Q: What is the target, and where does the binder sit?

A: It is the proteolytic subunit of a bacterial ATP-dependent Clp protease. The site spans a helix at the start of the chain shown, neighboring strands and nearby loops.

Q: The target sequence is: MIIAQILFLQSEDPEKDINVYINTPGGSVTSGLAIYDTMQFVKPDIATYCVGQAASMGALLLAAGSKGKRFALPHARIMIHQPWGGVQGAAEDIHIQAREILRLRDKINELIAKHTNQPLEKVRKDTDRDYFMNAEEAKEYGVIDTVIYPKEEQK

The starting nanobody is: EVQLVESGGGVVQPGGSLRLSCAASGFSISNANLYWYRQAAGIERELIASINLLGNTDYVDSVKGRFTISRDNSENTMYLQMNSLRAEDTGLYYCTAQLPKPFGEIWLSGDTYWGQGTLVTVSS

Computed backbone of the complex, before any changes:
Amino acid sequence: MIIAQILFLQSEDPEKDINVYINTPGGSVTSGLAIYDTMQFVKPDIATYCVGQAASMGALLLAAGSKGKRFALPHARIMIHQPWGGVQGAAEDIHIQAREILRLRDKINELIAKHTNQPLEKVRKDTDRDYFMNAEEAKEYGVIDTVIYPKEEQK
Amino acid sequence: EVQLVESGGGVVQPGGSLRLSCAASGFSISNANLYWYRQAAGIERELIASINLLGNTDYVDSVKGRFTISRDNSENTMYLQMNSLRAEDTGLYYCTAQLPKPFGEIWLSGDTYWGQGTLVTVSS
């Protein structure tokens, strides 16, 4: 379990950075927030790396790395969007679930705005639909700090 | 069996240079995060340099600009080039490898393996 591994790494060496390599199309909001909280709670810095893609909650985890230690490879794809879900059941159950999805949307947008230093209203607009970025666009947006280029691509 | 074997330590005058080697067996260093630690007498081990599996490096301030970590994947060997050596660089130098552990589409730092160390003495 990711959370247990992060806590173990802290106990092993609280001064050694924890490396997190991300290649995900997204995942559960609840599971993603649990990982996010653990990353913010532990004493070691978290170095995040996007390898391939970081979509949805993956993009939040990427942005939530320690300042200066958020990276992507040159051909990475980063995507932010609001949480997505469907519900079935009696009308009242649908209404309850819709309120919860909207609350989570607001929270996730607040966290994205916090870690990217973007205005919340801009983040709300950008995440209303799928918002794709390449590695350099993600750096400009504030999701990452550095794009990692091989030396042979430096001219 | 995973093994890390350091070599290249020795006695050197202040201002001199040494190149430490860490030969790995039982795994490919291209799949690992790699580290150098040093331990002076009576002091806890200190992480001084790292190179991750993507090639990103980091150094403690006391060695920045003087030490360079590198690796040769074809020889399965990590190196530490130590220049402008000082008396306070004296100590036992360890290489370590940390193999990433998968958790689905996210990988974290995993198991850590240690070498036995190589002694560096800087004295006039």

How should I read the comparisons?

A: All structures and outcomes here are computed predictions, with no binding measurements behind them. Each round mutates the parent, the best design so far. Numbering is sequential along each chain, not an antibody scheme, and residues are the nanobody's unless marked as the target's.

Q: What does Y35F do in CDR1, where the tyrosine rests against target K16?

A: It is predicted to weaken binding greatly, and no reliable pose emerges. Only the hydroxyl is removed, which suggests that this polar group matters. The starting design remains the parent.

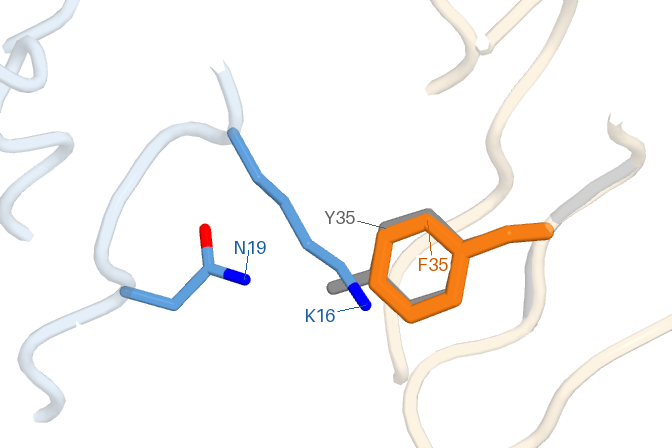
Y35F overlaid on the parent's pose near target K16 and N19, with the old side chain gray, the new one orange and target residues blue. Here and below, any dashes link polar atoms that lie close in one sampled model; the text goes by what most predictions agree on, which may be fewer bonds.

Q: In CDR3, L108 nestles against target I2, Q5 and V20. What about L108Q?

A: That variant is a far poorer predicted binder and cannot be placed with confidence. A polar amide probably sits badly between the target's hydrophobic isoleucine and valine.

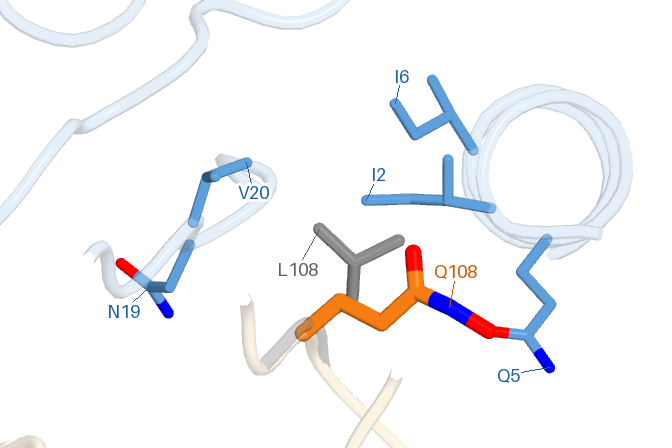
L108Q among target I2, Q5, I6 and V20.

Q: F103L+E105D changes two CDR3 residues. F103 covers target M1, I2 and Q5. E105 pairs backbones with target N23, hydrogen-bonds to target T24 and touches target T24 and P25. What follows?

A: Predicted binding is essentially unchanged, so the parent stays. L103 keeps the same partners, while D105 loses only target P25. K101 gains a hydrogen bond to target Q5, and L108 reaches target I6. The mutations could both be neutral or could cancel out.

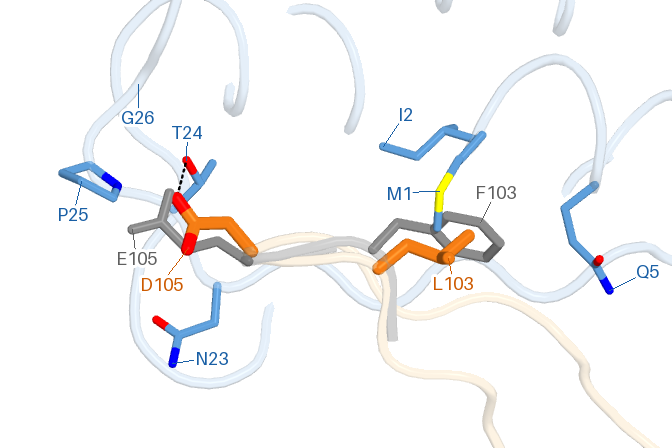
F103L+E105D with target M1, I2, Q5, N23 and T24.

Q: How does L54D fare in CDR2, where leucine lies against target Y21, Y49 and L73?

A: It is predicted to destabilize the complex severely, leaving no dependable pose. Aspartate would likely have to shed water to enter this aromatic and aliphatic patch, a high price for a charged group.

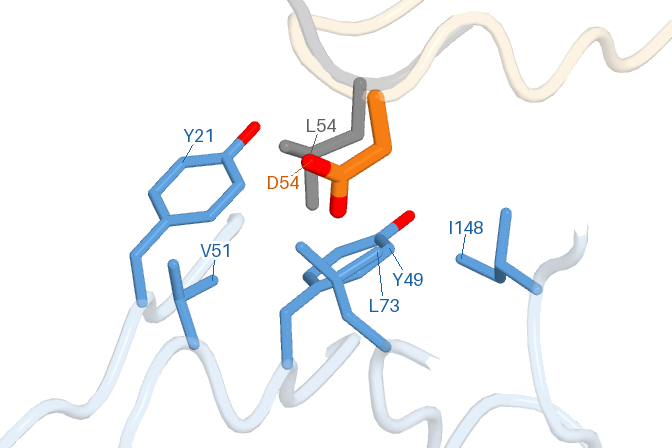
L54D overlaid on the parent's pose near target Y21, Y49 and L73.

Q: N33 in CDR1 hydrogen-bonds to target Y21. What happens with N33Y?

A: This is expected to reduce affinity. The binding geometry is uncertain, but a tyrosine ring may be too large for a spot where a short polar group reaches its partner.

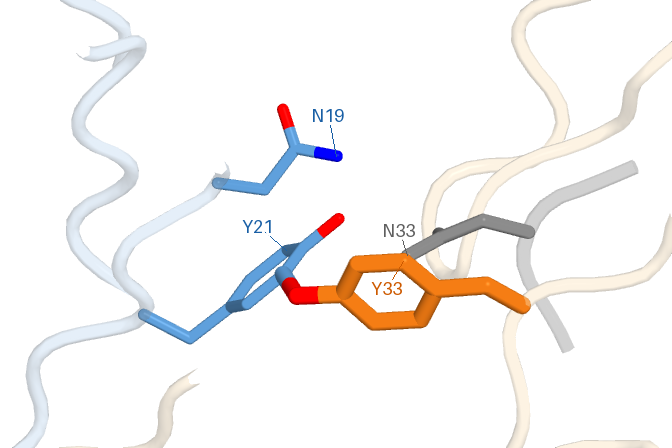
N33Y beside target N19 and Y21.

Q: And E105D alone, at the position touching target N23, T24 and P25?

A: It is a better predicted binder and becomes the parent. D105 retains the backbone pairing with target N23 and the hydrogen bond to target T24, but leaves target P25. Those contacts do not explain the gain. The result does suggest that F103L offsets this benefit when the two are combined.

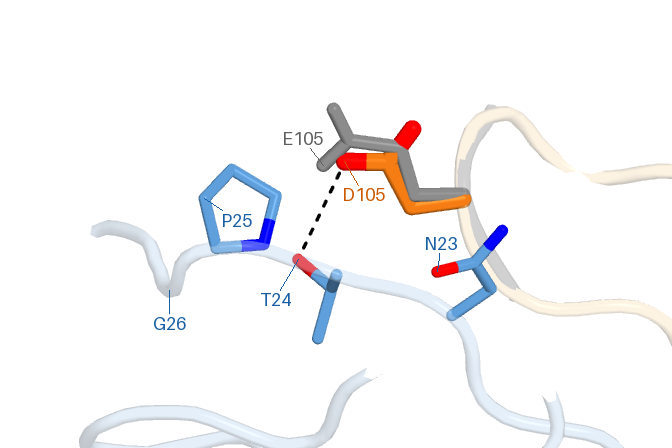
E105D beside target N23, T24 and P25.

Q: In CDR3, Q98 grazes target L9, K16 and N19. S109 touches target L9 and hydrogen-bonds to target Q5 and N19, using both backbone and side chain for the latter. What does Q98R+S109W do?

A: The pair is predicted to impair binding sharply, and no trustworthy pose results. Tryptophan may crowd the serine's close hydrogen-bond network, although the arginine could also be responsible.

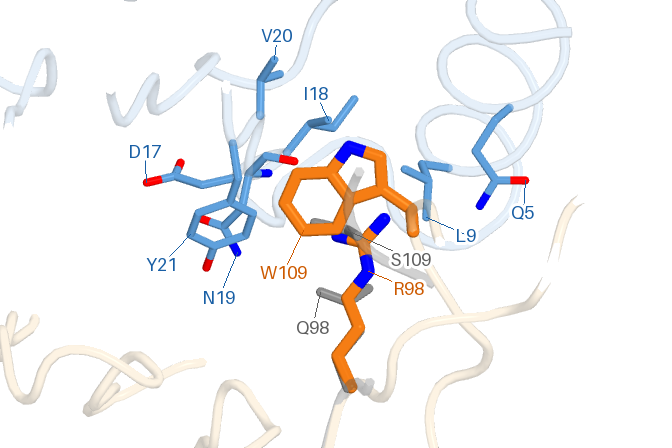
Q98R+S109W overlaid on the parent's pose near target Q5, L9 and N19.

Q: N56R+S109R changes that same serine along with CDR2's N56, which leans on target F71. How does it compare?

A: It is a much poorer predicted binder, with an unresolved placement. Two long, positive side chains may be hard to accommodate where small neutral ones sit, but their effects cannot be separated.

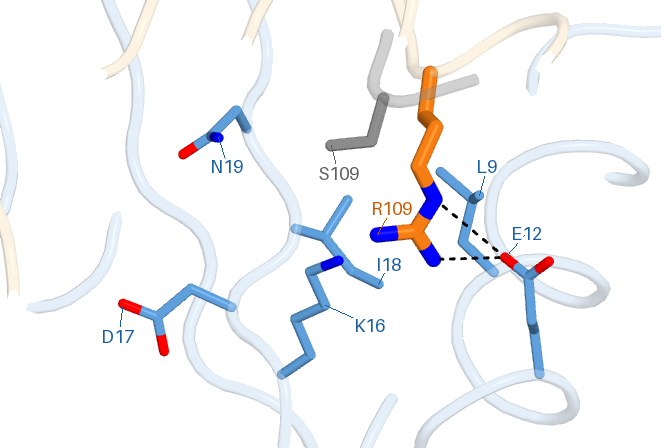
S109R near target L9, E12, K16 and N19.

Q: What if F103E replaces the ring lying over target M1, I2 and Q5?

A: Affinity is expected to fall steeply. No reliable pose shows the new contacts, but a carboxylate is probably a poor cover for methionine and isoleucine.

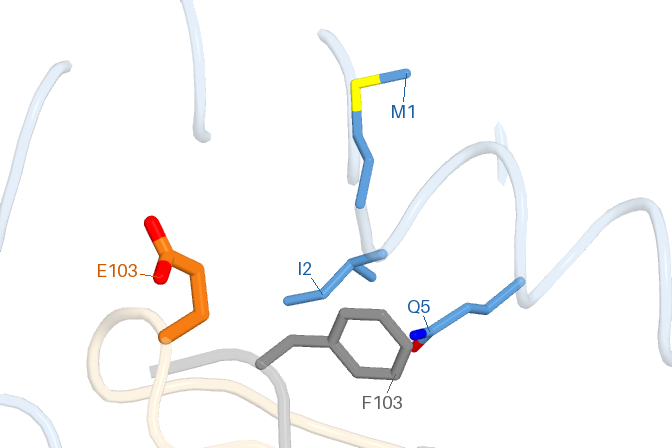
F103E with target M1, I2 and Q5.

Q: K101 in CDR3 only brushes target Q5. What comes of K101S?

A: It is predicted to weaken binding greatly, and the pose becomes uncertain. So light a contact does not account for that. Lysine might support the loop's shape or contribute useful charge.

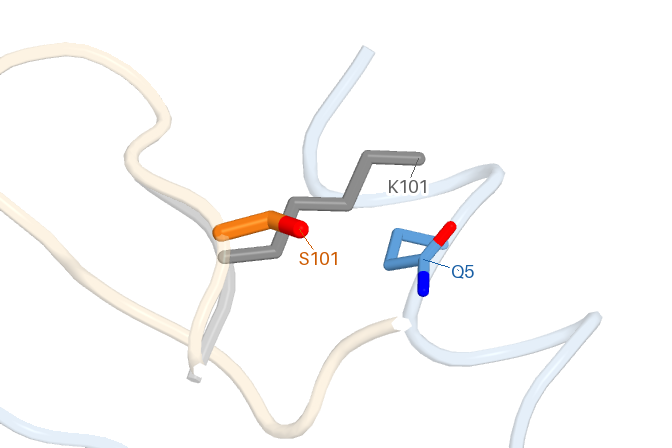
K101S beside target Q5.

Q: In this parent, Y35 touches target K16 and hydrogen-bonds to target N19, while CDR2's D58 sits near the like charge of target D17. What about Y35L+D58E?

A: Together they are predicted to impair binding. L35 loses the hydrogen bond and scarcely reaches target K16, and E58 has no consistent partner. Losing the tyrosine's contacts may outweigh any relief of repulsion, though neither mutation is isolated.

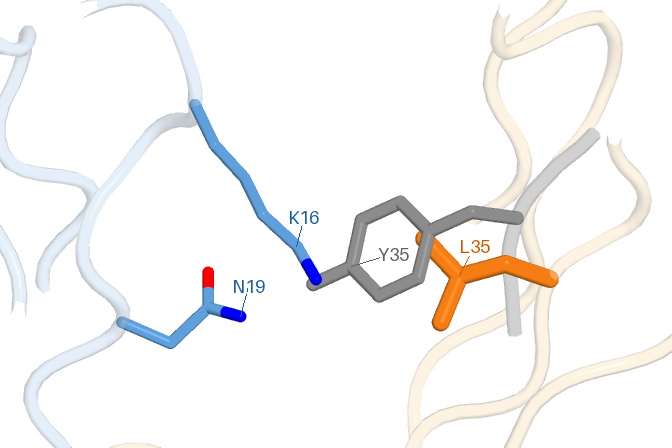
Y35L near target K16 and N19.

Q: In CDR2, N52 touches and hydrogen-bonds to target Y49, and N56 meets target F71. What does N52S+N56V bring?

A: It is predicted to strengthen binding greatly, and both mutations join E105D in the parent. S52 keeps the hydrogen bond, while V56 contacts target Y49, F71 and I148. Framework L47 reaches target K16 and the L53 backbone bonds to target Y21, though S109 loses one bond to target N19. Valine plausibly suits this hydrophobic patch while serine makes room, but the credit belongs to the pair.

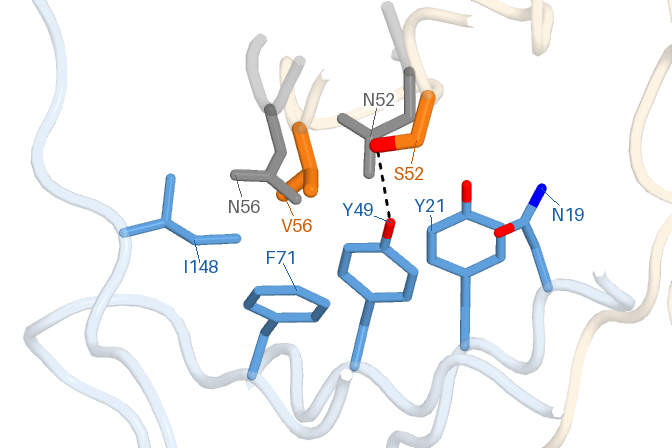
N52S+N56V with target Y21, Y49, F71 and I148.

Q: K101 still just skims target Q5. How does K101P do?

A: It is predicted to destabilize the complex heavily, with no credible pose. Proline restricts the backbone, but since serine also fares badly, the likelier common cause is losing something lysine supplies.

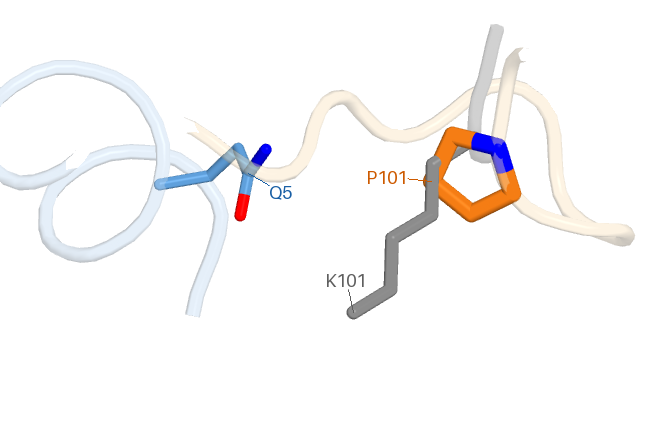
K101P overlaid on the parent's pose beside target Q5.

Q: And F103M, at the contact with target M1, I2 and Q5?

A: This variant is a poorer predicted binder, although methionine touches the same residues. Taken with the leucine and glutamate variants, that hints that a broad, rigid ring covers this surface best.

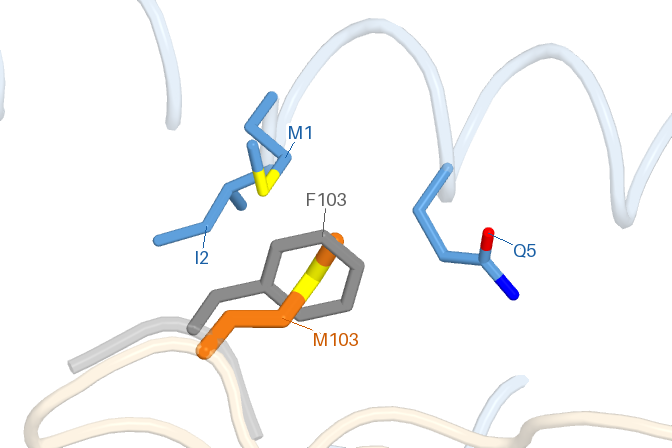
F103M against target M1, I2 and Q5.

Q: What does N33D do, where asparagine bonds to target Y21?

A: It is expected to enhance affinity and is carried forward. D33 hydrogen-bonds to target N19 and Y21 and rests against that tyrosine. Q98 gains a bond to target K16, while L47 leaves it. Y35 and framework Y37 lose their bonds to target N19 and D13, respectively. Unlike tyrosine, aspartate preserves the original size, and its stronger hydrogen-bond acceptance may explain the net gain.

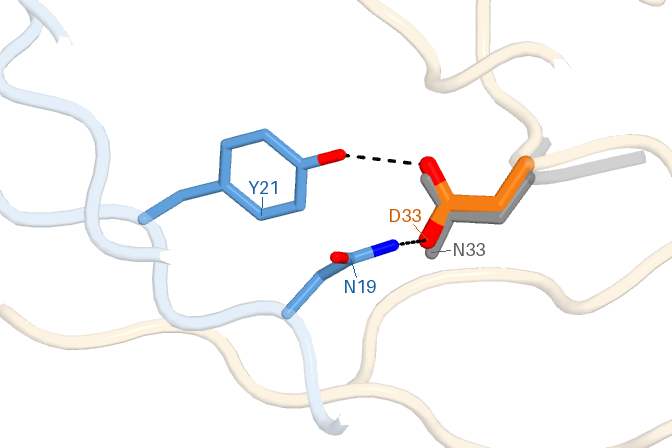
N33D beside target N19 and Y21.

Q: In CDR3, P100 lightly touches target Y21, and S109 engages target Q5, L9 and N19. What is the effect of P100M+S109F?

A: Binding is predicted to weaken greatly. M100 finds no lasting contact. F109 keeps the backbone bond to target Q5 and lies against target N19 and Y21, but loses target L9 and the hydrogen bonds to target N19. Bulk here probably disrupts backbone pairing, though every S109 replacement comes with a second mutation.

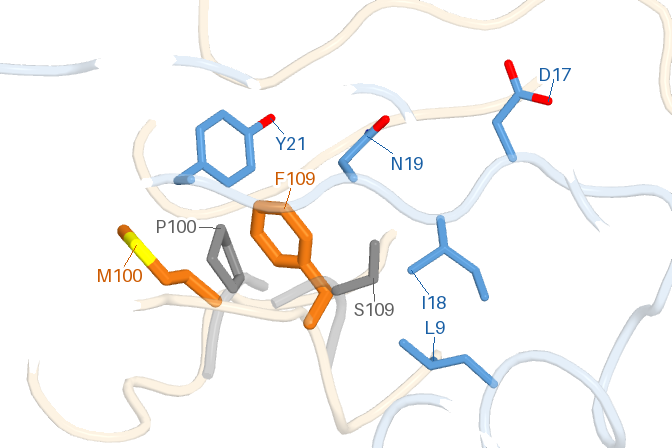
P100M+S109F near target L9, N19 and Y21.

Q: S52 touches and bonds to target Y49, and L108 now contacts target I2, Q5, I6 and V20. How does S52D+L108W fare?

A: It is a far poorer predicted binder. D52 keeps the serine's contacts, while W108 leaves target Q5 and extends to target I35 and M39. I106 shifts from target I2 to target I22, and V56 loses target Y49. The large ring may displace CDR3, or the new charge may unsettle CDR2.

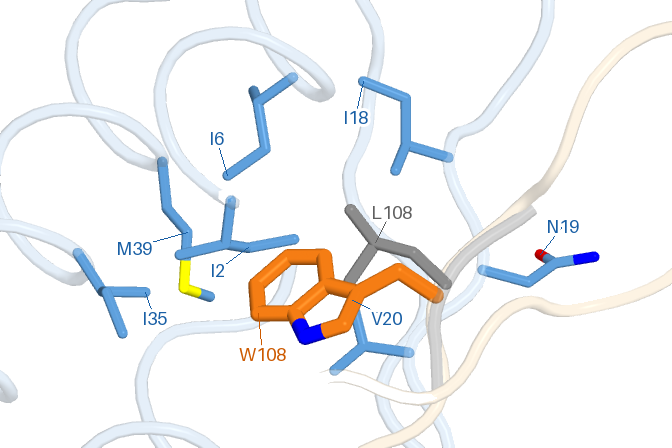
L108W among target I2, I6, V20, I35 and M39.

Q: What about S52F+W107M, which replaces that serine at target Y49 and the CDR3 tryptophan whose backbone pairs with target Y21?

A: This round's pair is expected to reduce affinity, so the parent stays. F52 gives up target Y49 and touches target N19 instead. M107 preserves the backbone pairing and also rests on target Y21. The lost hydrogen bond at position 52 is a plausible cause, but removing the tryptophan may contribute.

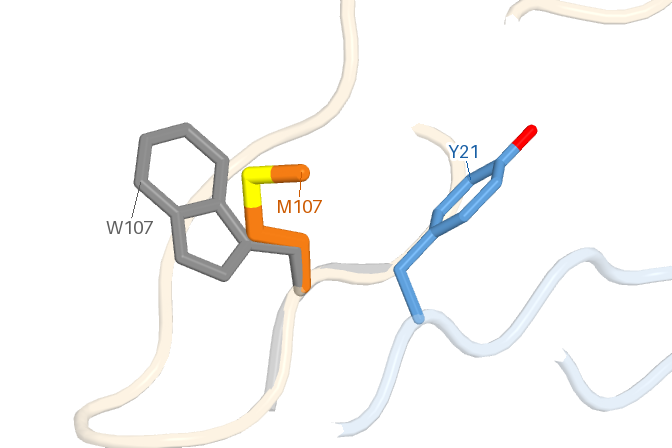
W107M beside target Y21.

Q: Which design ranks best overall?

A: The one carrying N33D+N52S+N56V+E105D, a far better predicted binder than the start, with a confidently modelled interface.

Its sequence is: EVQLVESGGGVVQPGGSLRLSCAASGFSISNADLYWYRQAAGIERELIASISLLGVTDYVDSVKGRFTISRDNSENTMYLQMNSLRAEDTGLYYCTAQLPKPFGDIWLSGDTYWGQGTLVTVSS

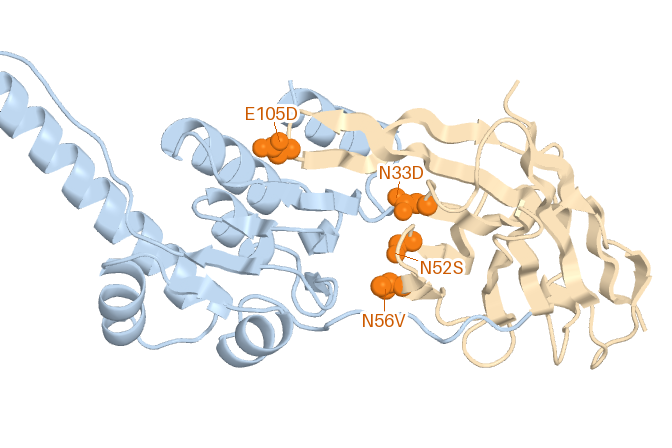
The whole final complex, with the target pale blue, the nanobody pale orange and the side chains of N33D+N52S+N56V+E105D as orange spheres.

Q: What does this target want from a binder?

A: The predictions favor a CDR3 that runs along the target's strand, with the backbones of D105, W107 and S109 bonding to target N23, Y21 and N19. They prefer aspartate to glutamate at 105, and apparently a small residue at 109. Against the target's first helix, they favor an aromatic ring at 103 and a medium hydrophobic side chain at 108.

In CDR2, hydrophobic L54 and V56 cover the patch around target Y49, F71, L73 and I148, beside a small hydrogen-bonding residue at 52. CDR1 does best with a short acceptor at 33 and tyrosine at 35. K101 is worth keeping despite its slight contact.

The predictions disfavor negative charge at 54 or 103, a polar amide at 108 and a large ring at 33. Bulk at 52, 108 or 109 also looks unfavorable, though that evidence comes only from paired mutations.